The target is a tetratricopeptide repeat protein from Campylobacter; the sequence shown may be one domain of it.

Target: MRKILAVSLLCAARAMFGASADEIYAAAQATKAKGDLAGALGGFEKACEASHADACRRAGLAYDYGMGATQDYAKAAKFYEKSCELSDANGCSNLADVYGAGRGVERSEQKSFELFNKSCEMGSSGGCYGLAGLYESGKGAEKSNEQAAKFYKKSCELGLDLGCEKAK

Starting binder, a nanobody numbered straight along its chain: QVQLQESGGGLVQAGGSLRLSCAASGTTISTYAMGWYRQAPGKQREWVAGISIDGVTYYADFVKGRFTISRDNAKNTVFLQMNSLKPEDTAVYYCNRDLFEGYIRVLPWGKGTQVTVSS

Predicted structure:
Amino acid sequence: MRKILAVSLLCAARAMFGASADEIYAAAQATKAKGDLAGALGGFEKACEASHADACRRAGLAYDYGMGATQDYAKAAKFYEKSCELSDANGCSNLADVYGAGRGVERSEQKSFELFNKSCEMGSSGGCYGLAGLYESGKGAEKSNEQAAKFYKKSCELGLDLGCEKAK
Amino acid sequence: QVQLQESGGGLVQAGGSLRLSCAASGTTISTYAMGWYRQAPGKQREWVAGISIDGVTYYADFVKGRFTISRDNAKNTVFLQMNSLKPEDTAVYYCNRDLFEGYIRVLPWGKGTQVTVSS
């Protein structure tokens, strides 16, 4: 009786509030694994609406490259922004890329630099790699091969093999 | 150093076929999903097809049924068999990781291989 009541209450709570962000995300990954890209994107969008940061980033990648939907840079940028707002360091790195290129947003080397720096501070190997690239090229900051080397090394230490190649 | 080298492009008439190859060096592609992308003149690079680590294949709607992606992990190579080619398939074709897997970075892009389809 107590176990039946507990299961009934859990089912009612799930029906009232819906599936968790993690459950929606896992279902989207399963849908993707079956080859249904449009269905997977819909699932990632729902998980993103439920504040799943990596789901937001994956939705952004899908729109950025036209995977499961028609390519849409403005949507990609909005999804990356939400991912970054939800403290996904890799979402911040993707957002930095779109600002540097002006994809779906007004191009801004300053914002690109600020976002790569934030991403690197949050521990993203890709963020550190992008920050190093900006120092190397002098975009958004004064050119500095010394700072570039420093951040390529940090990218390497965070596990990005391409950072290790650049640091040598 | 990681390098991707695309080949197999060329000039064909509409309805023709081409088989593209992408040989990788400096990395072992069997450890990740791979994809093909294309960039037509004046356009941005767009996704064409992908193949998972486990061999599940995916295609953009505009190429479904005409193209087949495959991989040969022993040769560290990915292929794109392109049949029933149309003039709108004219583009430079590139391979890379399939980003729908959520990878944080692409590999360095190769030079690509030009496909030109005449009417």
């Amino acid at each position: 009786m107590r176990k039946i009541l507990a299961v009934s209450l859990l089912c009612a709570a799930r029906a009232m509030f819906g599936a968790s962000a993690d459950e929606i995300y896992a279902a989207a990954q399963a849908t993707k694994a079956k080859g249904d890209l449009a269905g997977a994107l819909g699932g990632f969008e729902k998980a993103c609406e439920a504040s799943h940061a990596d789901a937001c980033r994956r939705a952004g990648l899908a729109y950025d490259y036209g995977m499961g939907a028609t390519q849409d840079y403005a949507k990609a940028a909005k999804f990356y922004e939400k991912s970054c707002e939800l403290s996904d360091a890799n979402g911040c790195s993707n957002l930095a890329d779109v600002y540097g290129a002006g994809r779906g947003v007004e191009r801004s080397e300053q914002k690109s630099f600020e976002l790569f720096n934030k991403s690197c501070e949050m521990g993203s190997s890709g963020g550190c790699y992008g920050l190093a690239g900006l120092y190397e090229s002098g975009k958004g900051a004064e050119k500095s091969n010394e700072q570039a080397a420093k951040f390529y090394k940090k990218s390497c230490e965070l596990g990005l093999d391409l950072g290790c190649e650049k640091a040598k | 150093q990681v390098q991707l080298q695309e080949s197999g492009g060329g000039l064909v008439q509409a309805g023709g076929s081409l088989r593209l190859s992408c040989a990788a060096s400096g990395t072992t592609i069997s450890t990740y999903a791979m994809g093909w992308y294309r960039q037509a003149p004046g356009k941005q690079r767009e996704w064409v097809a992908g193949i998972s680590i486990d061999g599940v294949t995916y295609y953009a709607d505009f190429v479904k049924g005409r193209f087949t992606i495959s991989r040969d992990n022993a040769k560290n190579t990915v292929f794109l068999q392109m049949n029933s080619l149309k003039p709108e398939d004219t583009a430079v074709y590139y391979c890379n990781r399939d980003l729908f897997e959520g990878y944080i970075r692409v590999l360095p892009w190769g030079k690509g291989t030009q496909v030109t389809v005449s009417s």

Every effect on binding described here is a prediction read from modelled structures, and nothing has been measured.

## Round 1: Leu99 to Trp with Ile104 to Gln

The model says that Leu99 to Trp together with Ile104 to Gln greatly weakens the interface with the target. The starting design therefore remains the best design so far. Both residues sit in CDR3, the nanobody's longest binding loop. Before the change, the binder's Leu99 rests against the target's Tyr65, and its Ile104 lies against the target's Asn90. Afterwards, the model can't place either new side chain reliably, so there are no new contacts to compare. Trp is much bulkier than Leu, and Gln swaps a greasy side chain for a polar one. Either change could be the trouble, and this round can't separate them.

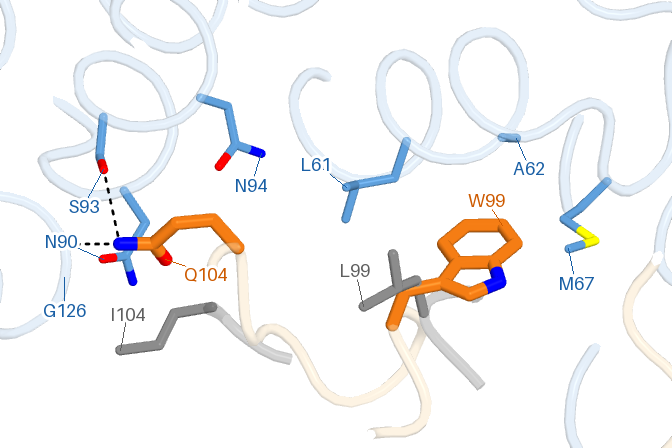
Close-up of Leu99 to Trp and Ile104 to Gln, with the old side chains in gray, the new ones in orange and the target's residues, among them Leu61, Met67 and Asn90, in blue. Throughout, dashed lines are the polar contacts of just the one model drawn; some don't hold up in repeat predictions, and the text doesn't count them.

## Round 2: Glu101 to Asp

Computed against the best design so far, Glu101 to Asp is negative for binding, and it is not kept. Glu101 is in the middle of CDR3. It forms a salt bridge with the target's Lys32, while its backbone hydrogen-bonds to the target's Arg58. Asp carries the same negative charge and keeps the salt bridge, but the backbone bond to Arg58 disappears. The likely reason is size: Asp is shorter, so the loop may have to settle differently to reach Lys32.

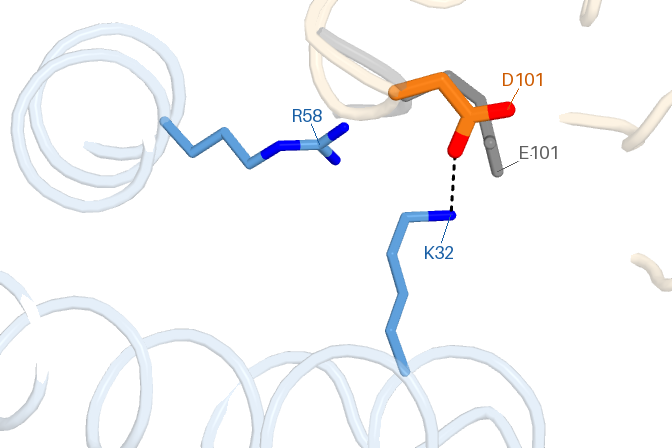
Close-up of Glu101 to Asp, with the target's Lys32 and Arg58.

## Round 3: Phe100 to Trp

Phe100 to Trp is predicted to strengthen binding to the target. The mutation is kept, and the design carrying it becomes the best design so far. This CDR3 residue points into a mostly greasy pocket on the target. Phe100 already lies against Lys32, Leu37, Ala40, Phe44, Ala62 and Met67, and its backbone hydrogen-bonds to Arg58. Trp100 keeps all of that and also reaches the target's Leu41 and the side of Arg58. Its side chain adds a hydrogen bond to the backbone of Arg58. The gain probably comes from a larger aromatic surface that can also form a hydrogen bond, which Phe can't do.

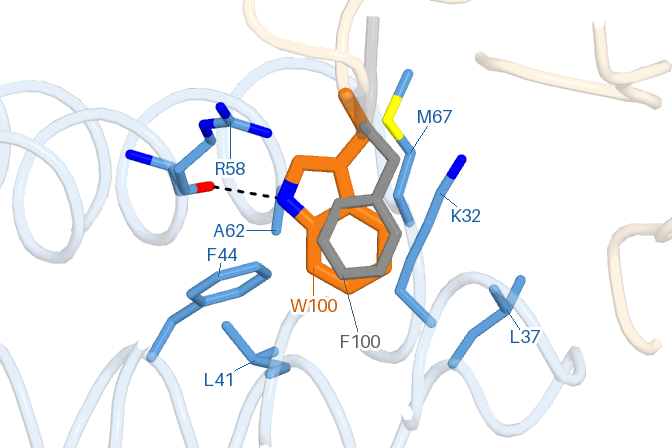
Close-up of Phe100 to Trp, with the target's Lys32, Leu37, Leu41, Phe44, Arg58, Ala62 and Met67.

## Round 4: Tyr103 to Pro

Computed for Tyr103 to Pro: a predicted weakening of binding to the target. The mutation is dropped. Tyr103 is in CDR3, where it makes only light contact with the target's Arg57. Pro103 makes no lasting contact at all. The neighbouring Gly102 also loses its backbone hydrogen bond to Arg57. Pro restricts the backbone, so it may disturb the loop at Gly102, and that could cost more than the small contact Tyr103 gives up.

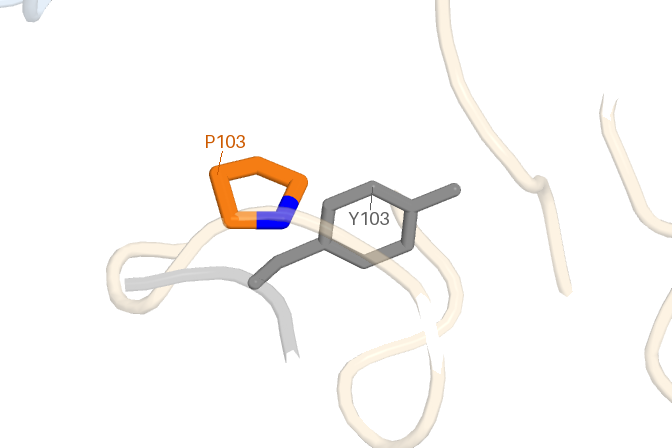
Close-up of Tyr103 to Pro, where no target residue is close enough to be drawn.

## Round 5: Tyr103 to Phe

After Tyr103 to Phe, the binder is predicted to hold on to the target more loosely than the best design so far does, so Tyr103 stays. Phe differs from Tyr only in lacking the hydroxyl group. In the model it leaves Arg57 and settles against the target's Gly126 and Leu160. That looks like a gain in greasy contact, yet Gly102 again loses its backbone hydrogen bond to the target's Arg57. Both replacements tried at 103 lose this bond, which may be why neither helps.

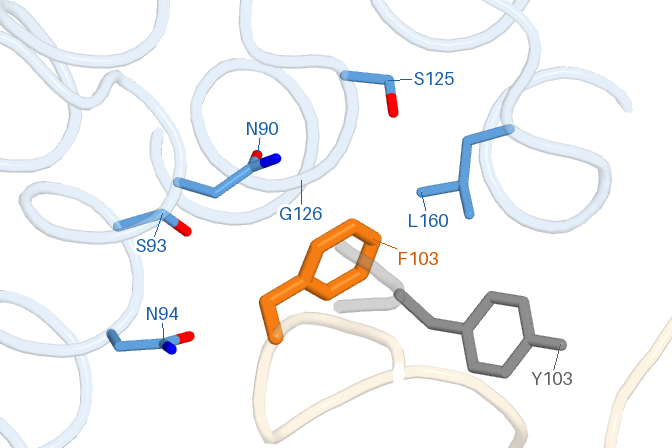
Close-up of Tyr103 to Phe, the old binder laid onto the new pose, with target residues including Asn90, Gly126 and Leu160.

## Round 6: Glu101 to Ala

The model says that Glu101 to Ala weakens the interface with the target, and Glu101 is retained. This is the counterpart of the Asp mutation. Ala101 keeps the backbone hydrogen bond to the target's Arg58 but has no charge, so the salt bridge with the target's Lys32 is gone. The binder's Leu99 picks up a contact with the target's Leu61, which evidently doesn't make up the difference. The simplest reading is that Lys32 needs a negatively charged partner here.

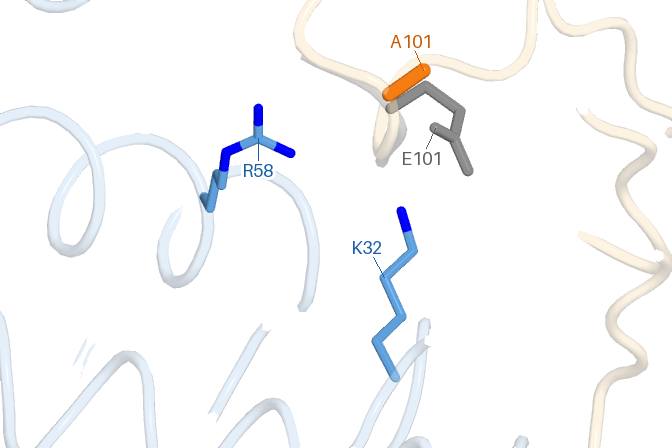
Close-up of Glu101 to Ala, with the target's Lys32 and Arg58.

## Round 7: Thr57 to Lys with Ile104 to Pro

Computed against the best design so far, Thr57 to Lys together with Ile104 to Pro is positive for binding. Both mutations are carried forward in the new best design so far. Residue 57 is in CDR2, and neither Thr nor Lys makes a lasting contact with the target there. In CDR3, Ile104 gives up its place against the target's Asn90, and Pro104 only grazes Arg57, Asn90, Ser125 and Gly126. Elsewhere, the backbone of the binder's Tyr103 gains a hydrogen bond to the target's Arg57. That bond may help, but the contacts don't really explain the gain, nor do they show which mutation deserves the credit.

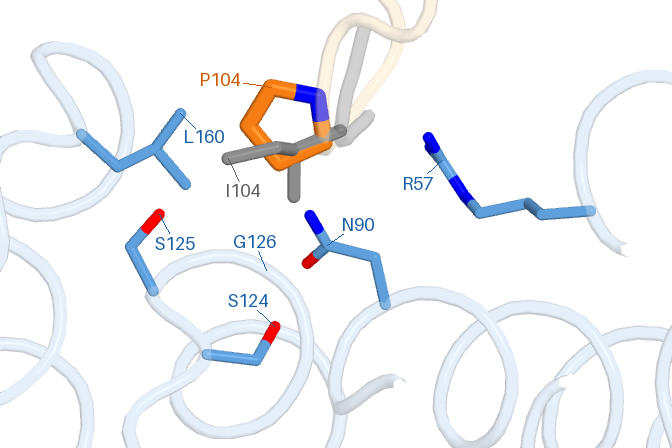
Close-up of Ile104 to Pro, with target residues including Arg57, Asn90, Ser125, Gly126 and Leu160.

## Round 8: Trp100 to Glu with Pro104 to Ser

Trp100 to Glu together with Pro104 to Ser is predicted to weaken binding to the target by a wide margin, and neither mutation is kept. Glu100 gives up the broad greasy contact of Trp100 and makes a salt bridge with the target's Lys32 instead. Ser104 hydrogen-bonds to the target's Ser93 and rests against Gly126. The whole binder sits differently, however. Its Glu101 loses its own salt bridge with Lys32, Val2 leaves the target's Leu162, and Trp47 loses its backbone bond to Tyr65. A charged side chain is a poor match for a greasy pocket, which probably accounts for much of the loss, though the Ser may contribute.

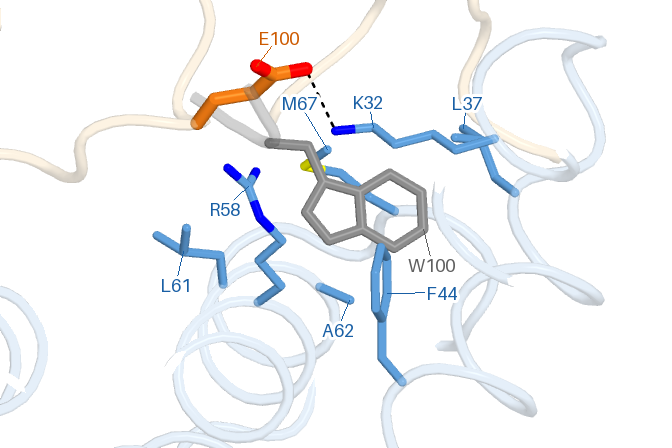
Close-up of Trp100 to Glu, with target residues including Lys32, Leu37, Phe44, Arg58 and Met67.

## Round 9: Leu99 to Phe with Leu107 to Ile

Computed for Leu99 to Phe with Leu107 to Ile: much weaker predicted binding to the target. Both mutations are dropped. Phe99 still lies against the target's Tyr65, as Leu99 does. Ile107, near the end of CDR3, presses against the target's Leu162, where Leu107 makes only light contact. The one listed loss is the backbone hydrogen bond from the binder's Tyr103 to the target's Arg57. That seems too little to explain so large a drop, and the two mutations can't be told apart.

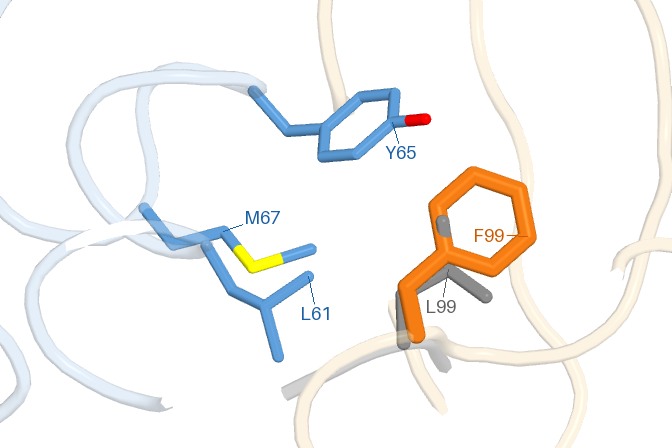
Close-up of Leu99 to Phe, with the target's Leu61, Tyr65 and Met67.

## Round 10: Glu101 to Trp

After Glu101 to Trp, the binder is predicted to hold on to the target far more loosely than the best design so far does. Glu101 stays. Trp101 lies against the target's Lys32 but can't form a salt bridge with it, and the backbone hydrogen bond to Arg58 is lost too. Tyr103 also loses its backbone bond to the target's Arg57. Asp and Ala each cost one of Glu101's two interactions, whereas Trp costs both, which fits the larger predicted drop.

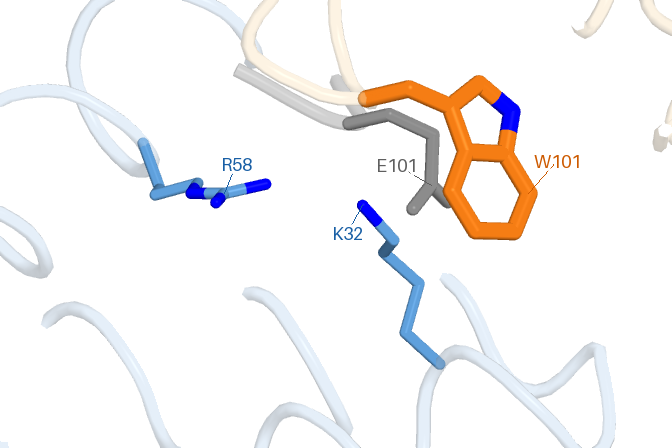
Close-up of Glu101 to Trp, with the target's Lys32 and Arg58.

## Round 11: Leu99 to Thr

The model says that Leu99 to Thr leaves the interface with the target about as it was. With no clear gain, the mutation is not carried forward. Thr99 is smaller and more polar than Leu99, yet it still rests against the target's Tyr65, and no other contact changes. Here position 99 changes on its own, and the result suggests that a modest side chain is enough at this spot.

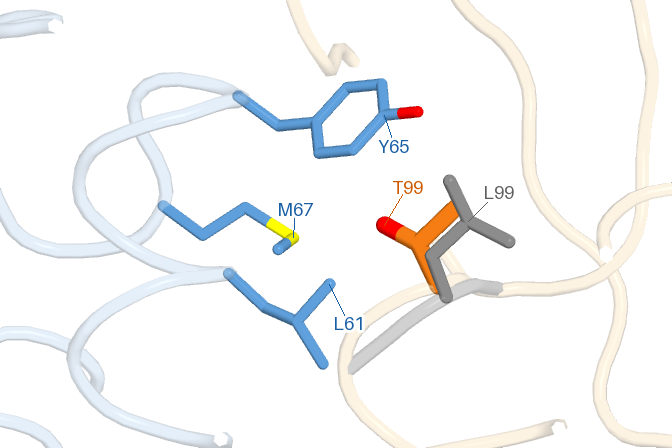
Close-up of Leu99 to Thr, with the target's Leu61, Tyr65 and Met67.

## Round 12: Leu99 to Phe with Pro104 to Asn

Computed against the best design so far, Leu99 to Phe together with Pro104 to Asn is negative for binding, and both are set aside. Phe99 keeps its place against the target's Tyr65. Asn104 appears to do more than Pro104: it lies against the target's Asn90 and hydrogen-bonds to Ser125. Even so, Tyr103 loses its backbone hydrogen bond to the target's Arg57. The added polar contact evidently doesn't pay for itself, but the contacts don't say which mutation is to blame.

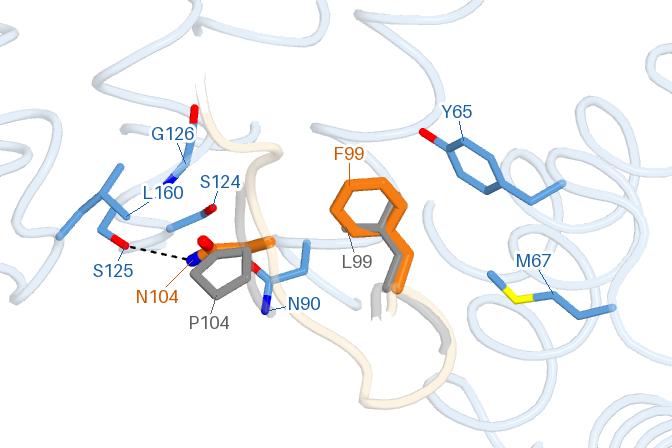
Close-up of Leu99 to Phe and Pro104 to Asn, with target residues including Tyr65, Met67, Asn90, Ser125 and Gly126.

## Round 13: Trp100 to Ser

Trp100 to Ser is predicted to weaken binding to the target severely, so Trp100 remains. This time position 100 changes alone. Ser100 keeps the backbone hydrogen bond to the target's Arg58 and some contact with Met67. The contacts with Lys32, Leu37, Leu41, Phe44 and Ala62 all go, as does the side chain's hydrogen bond to the backbone of Arg58. Two neighbours also suffer: Tyr103 loses its backbone bond to Arg57, and Arg105 loses touch with Leu160. Ser is probably just too small and polar to fill this pocket.

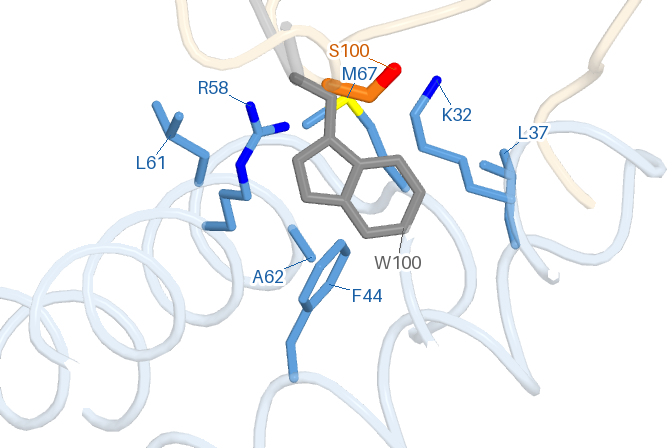
Close-up of Trp100 to Ser, with target residues including Lys32, Leu37, Phe44, Arg58 and Met67.

## Round 14: Val106 to Pro

Computed for Val106 to Pro: a predicted gain in binding to the target. The mutation is kept, giving a new best design so far. Residue 106 is late in CDR3 and only brushes the target's Leu162, whether it is Val or Pro. The one listed change is a loss, with the binder's Arg105 no longer resting against the target's Leu160. The contacts therefore don't explain the gain. Pro may help by stiffening the loop, but that is a guess.

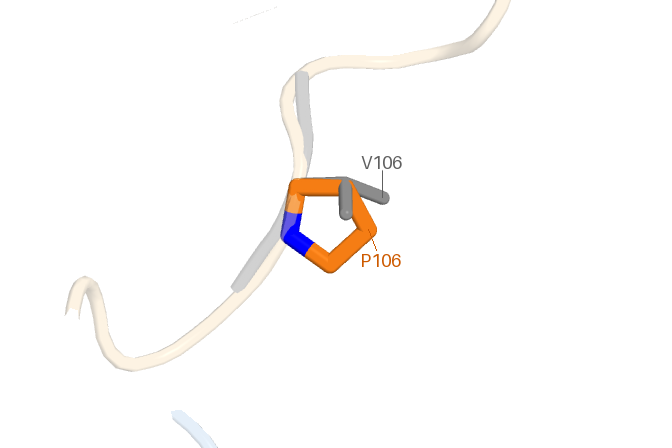
Close-up of Val106 to Pro, where no target residue is close enough to be drawn.

## Round 15: Pro104 to Tyr

After Pro104 to Tyr, the binder is predicted to hold on to the target more loosely than the best design so far does, and Pro104 stays. Pro104 makes only light contact with the target's Arg57 and Asn90. Tyr104 lies more firmly against Asn90 and Gly126, yet the prediction still gets worse. Here the mutation stands alone, so extra contact at 104 doesn't seem to be enough by itself. A bulky side chain may strain the loop, though the contacts don't show it.

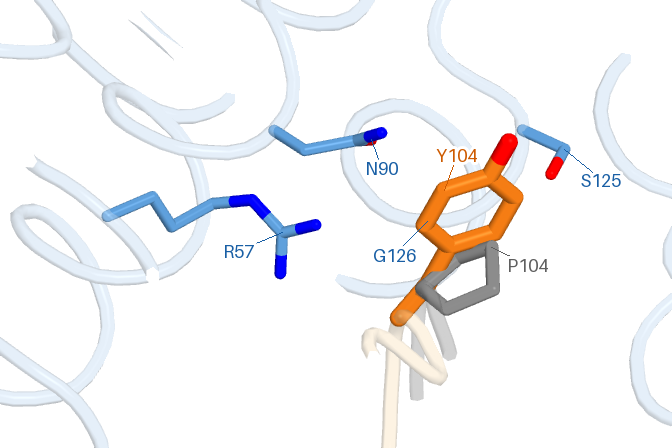
Close-up of Pro104 to Tyr, with the target's Arg57, Asn90, Ser125 and Gly126.

## Round 16: Tyr58 to His

The model says that Tyr58 to His leaves the interface with the target more or less intact, and the mutation is not adopted. Tyr58, in CDR2, lies against the target's Lys32, Gly35 and Leu37. His58 keeps Leu37 and touches Ala33 instead of the other two. The binder's Gln44 also loses contact with the target's Arg103. His is a smaller aromatic ring that still covers Leu37, which may be why so little changes.

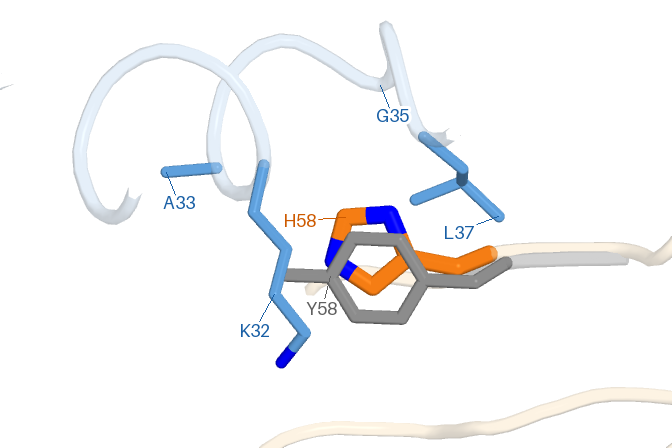
Close-up of Tyr58 to His, with the target's Lys32, Ala33, Gly35 and Leu37.

## Round 17: Leu99 to Met with Leu107 to Gln

Computed against the best design so far, Leu99 to Met together with Leu107 to Gln is strongly negative for binding, and neither is kept. Met99 still rests against the target's Tyr65, and residue 107 makes no lasting contact before or after. Gln44 loses the target's Arg103, and Tyr103 loses its backbone hydrogen bond to Arg57. Gln is polar where Leu is greasy, which may upset the loop, but the contacts don't settle which mutation does the harm.

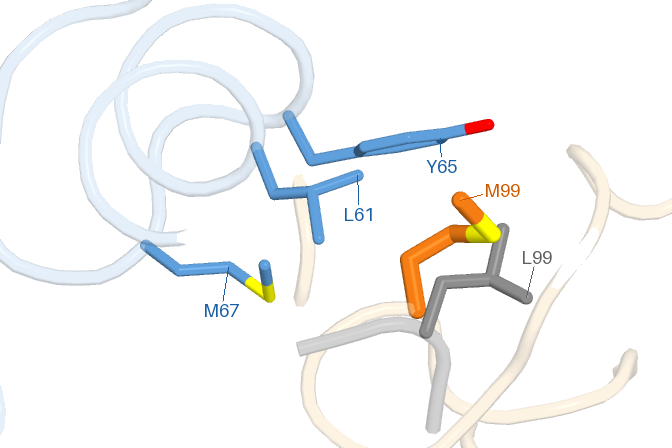
Close-up of Leu99 to Met, with the target's Leu61, Tyr65 and Met67.

## The final design

The best design overall carries Thr57 to Lys, Phe100 to Trp, Ile104 to Pro and Val106 to Pro, and is predicted to bind far better than the starting nanobody.

Final binder: QVQLQESGGGLVQAGGSLRLSCAASGTTISTYAMGWYRQAPGKQREWVAGISIDGVKYYADFVKGRFTISRDNAKNTVFLQMNSLKPEDTAVYYCNRDLWEGYPRPLPWGKGTQVTVSS

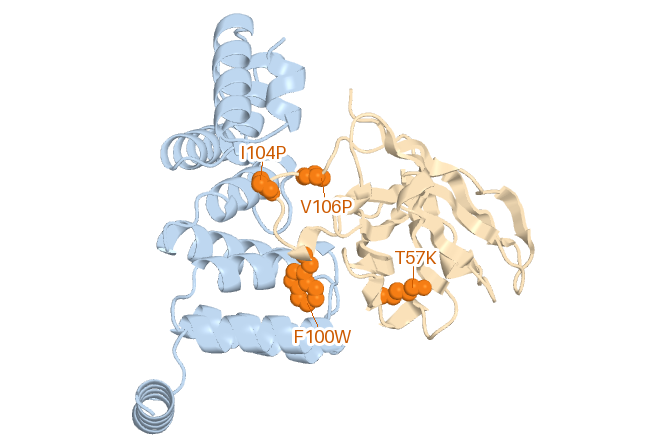
The whole final complex, with the target in pale blue, the binder in pale orange and the side chains that differ from the start as orange spheres.

## What this target wants from a binder

The predictions favor a large aromatic side chain at position 100, set into the target's pocket around Leu37, Phe44, Ala62 and Met67. Trp does better than Phe, Ser alone is far worse, and Glu fares badly in company with another mutation. Next to it, position 101 wants Glu: the target's Lys32 calls for a negative charge, and Asp, Ala and Trp all lose ground.

Position 103 is best left as Tyr, since Pro and Phe both cost a neighbouring backbone bond to the target's Arg57. At 104, Pro is favored over Tyr. Its advantage over Ile was seen only alongside Thr57 to Lys, and Ser, Asn and Gln were tried only in losing pairs. Pro at 106 is predicted to help, for reasons the contacts don't show.

Position 99 accepts Leu or Thr against the target's Tyr65. Trp, Phe and Met there all came with a second mutation, so the doubt about them remains. Leu107 is safest unchanged, for the same reason. Tyr58 can become His at little predicted cost. The framework residues Tyr37 and Trp47 also cover the target's Tyr65, and though they were never tested, they look worth keeping.

Above all, the predictions favor keeping charge and small polar groups out of the greasy pocket, and they give no reason to assume that more contact at the edge of the loop makes a better binder.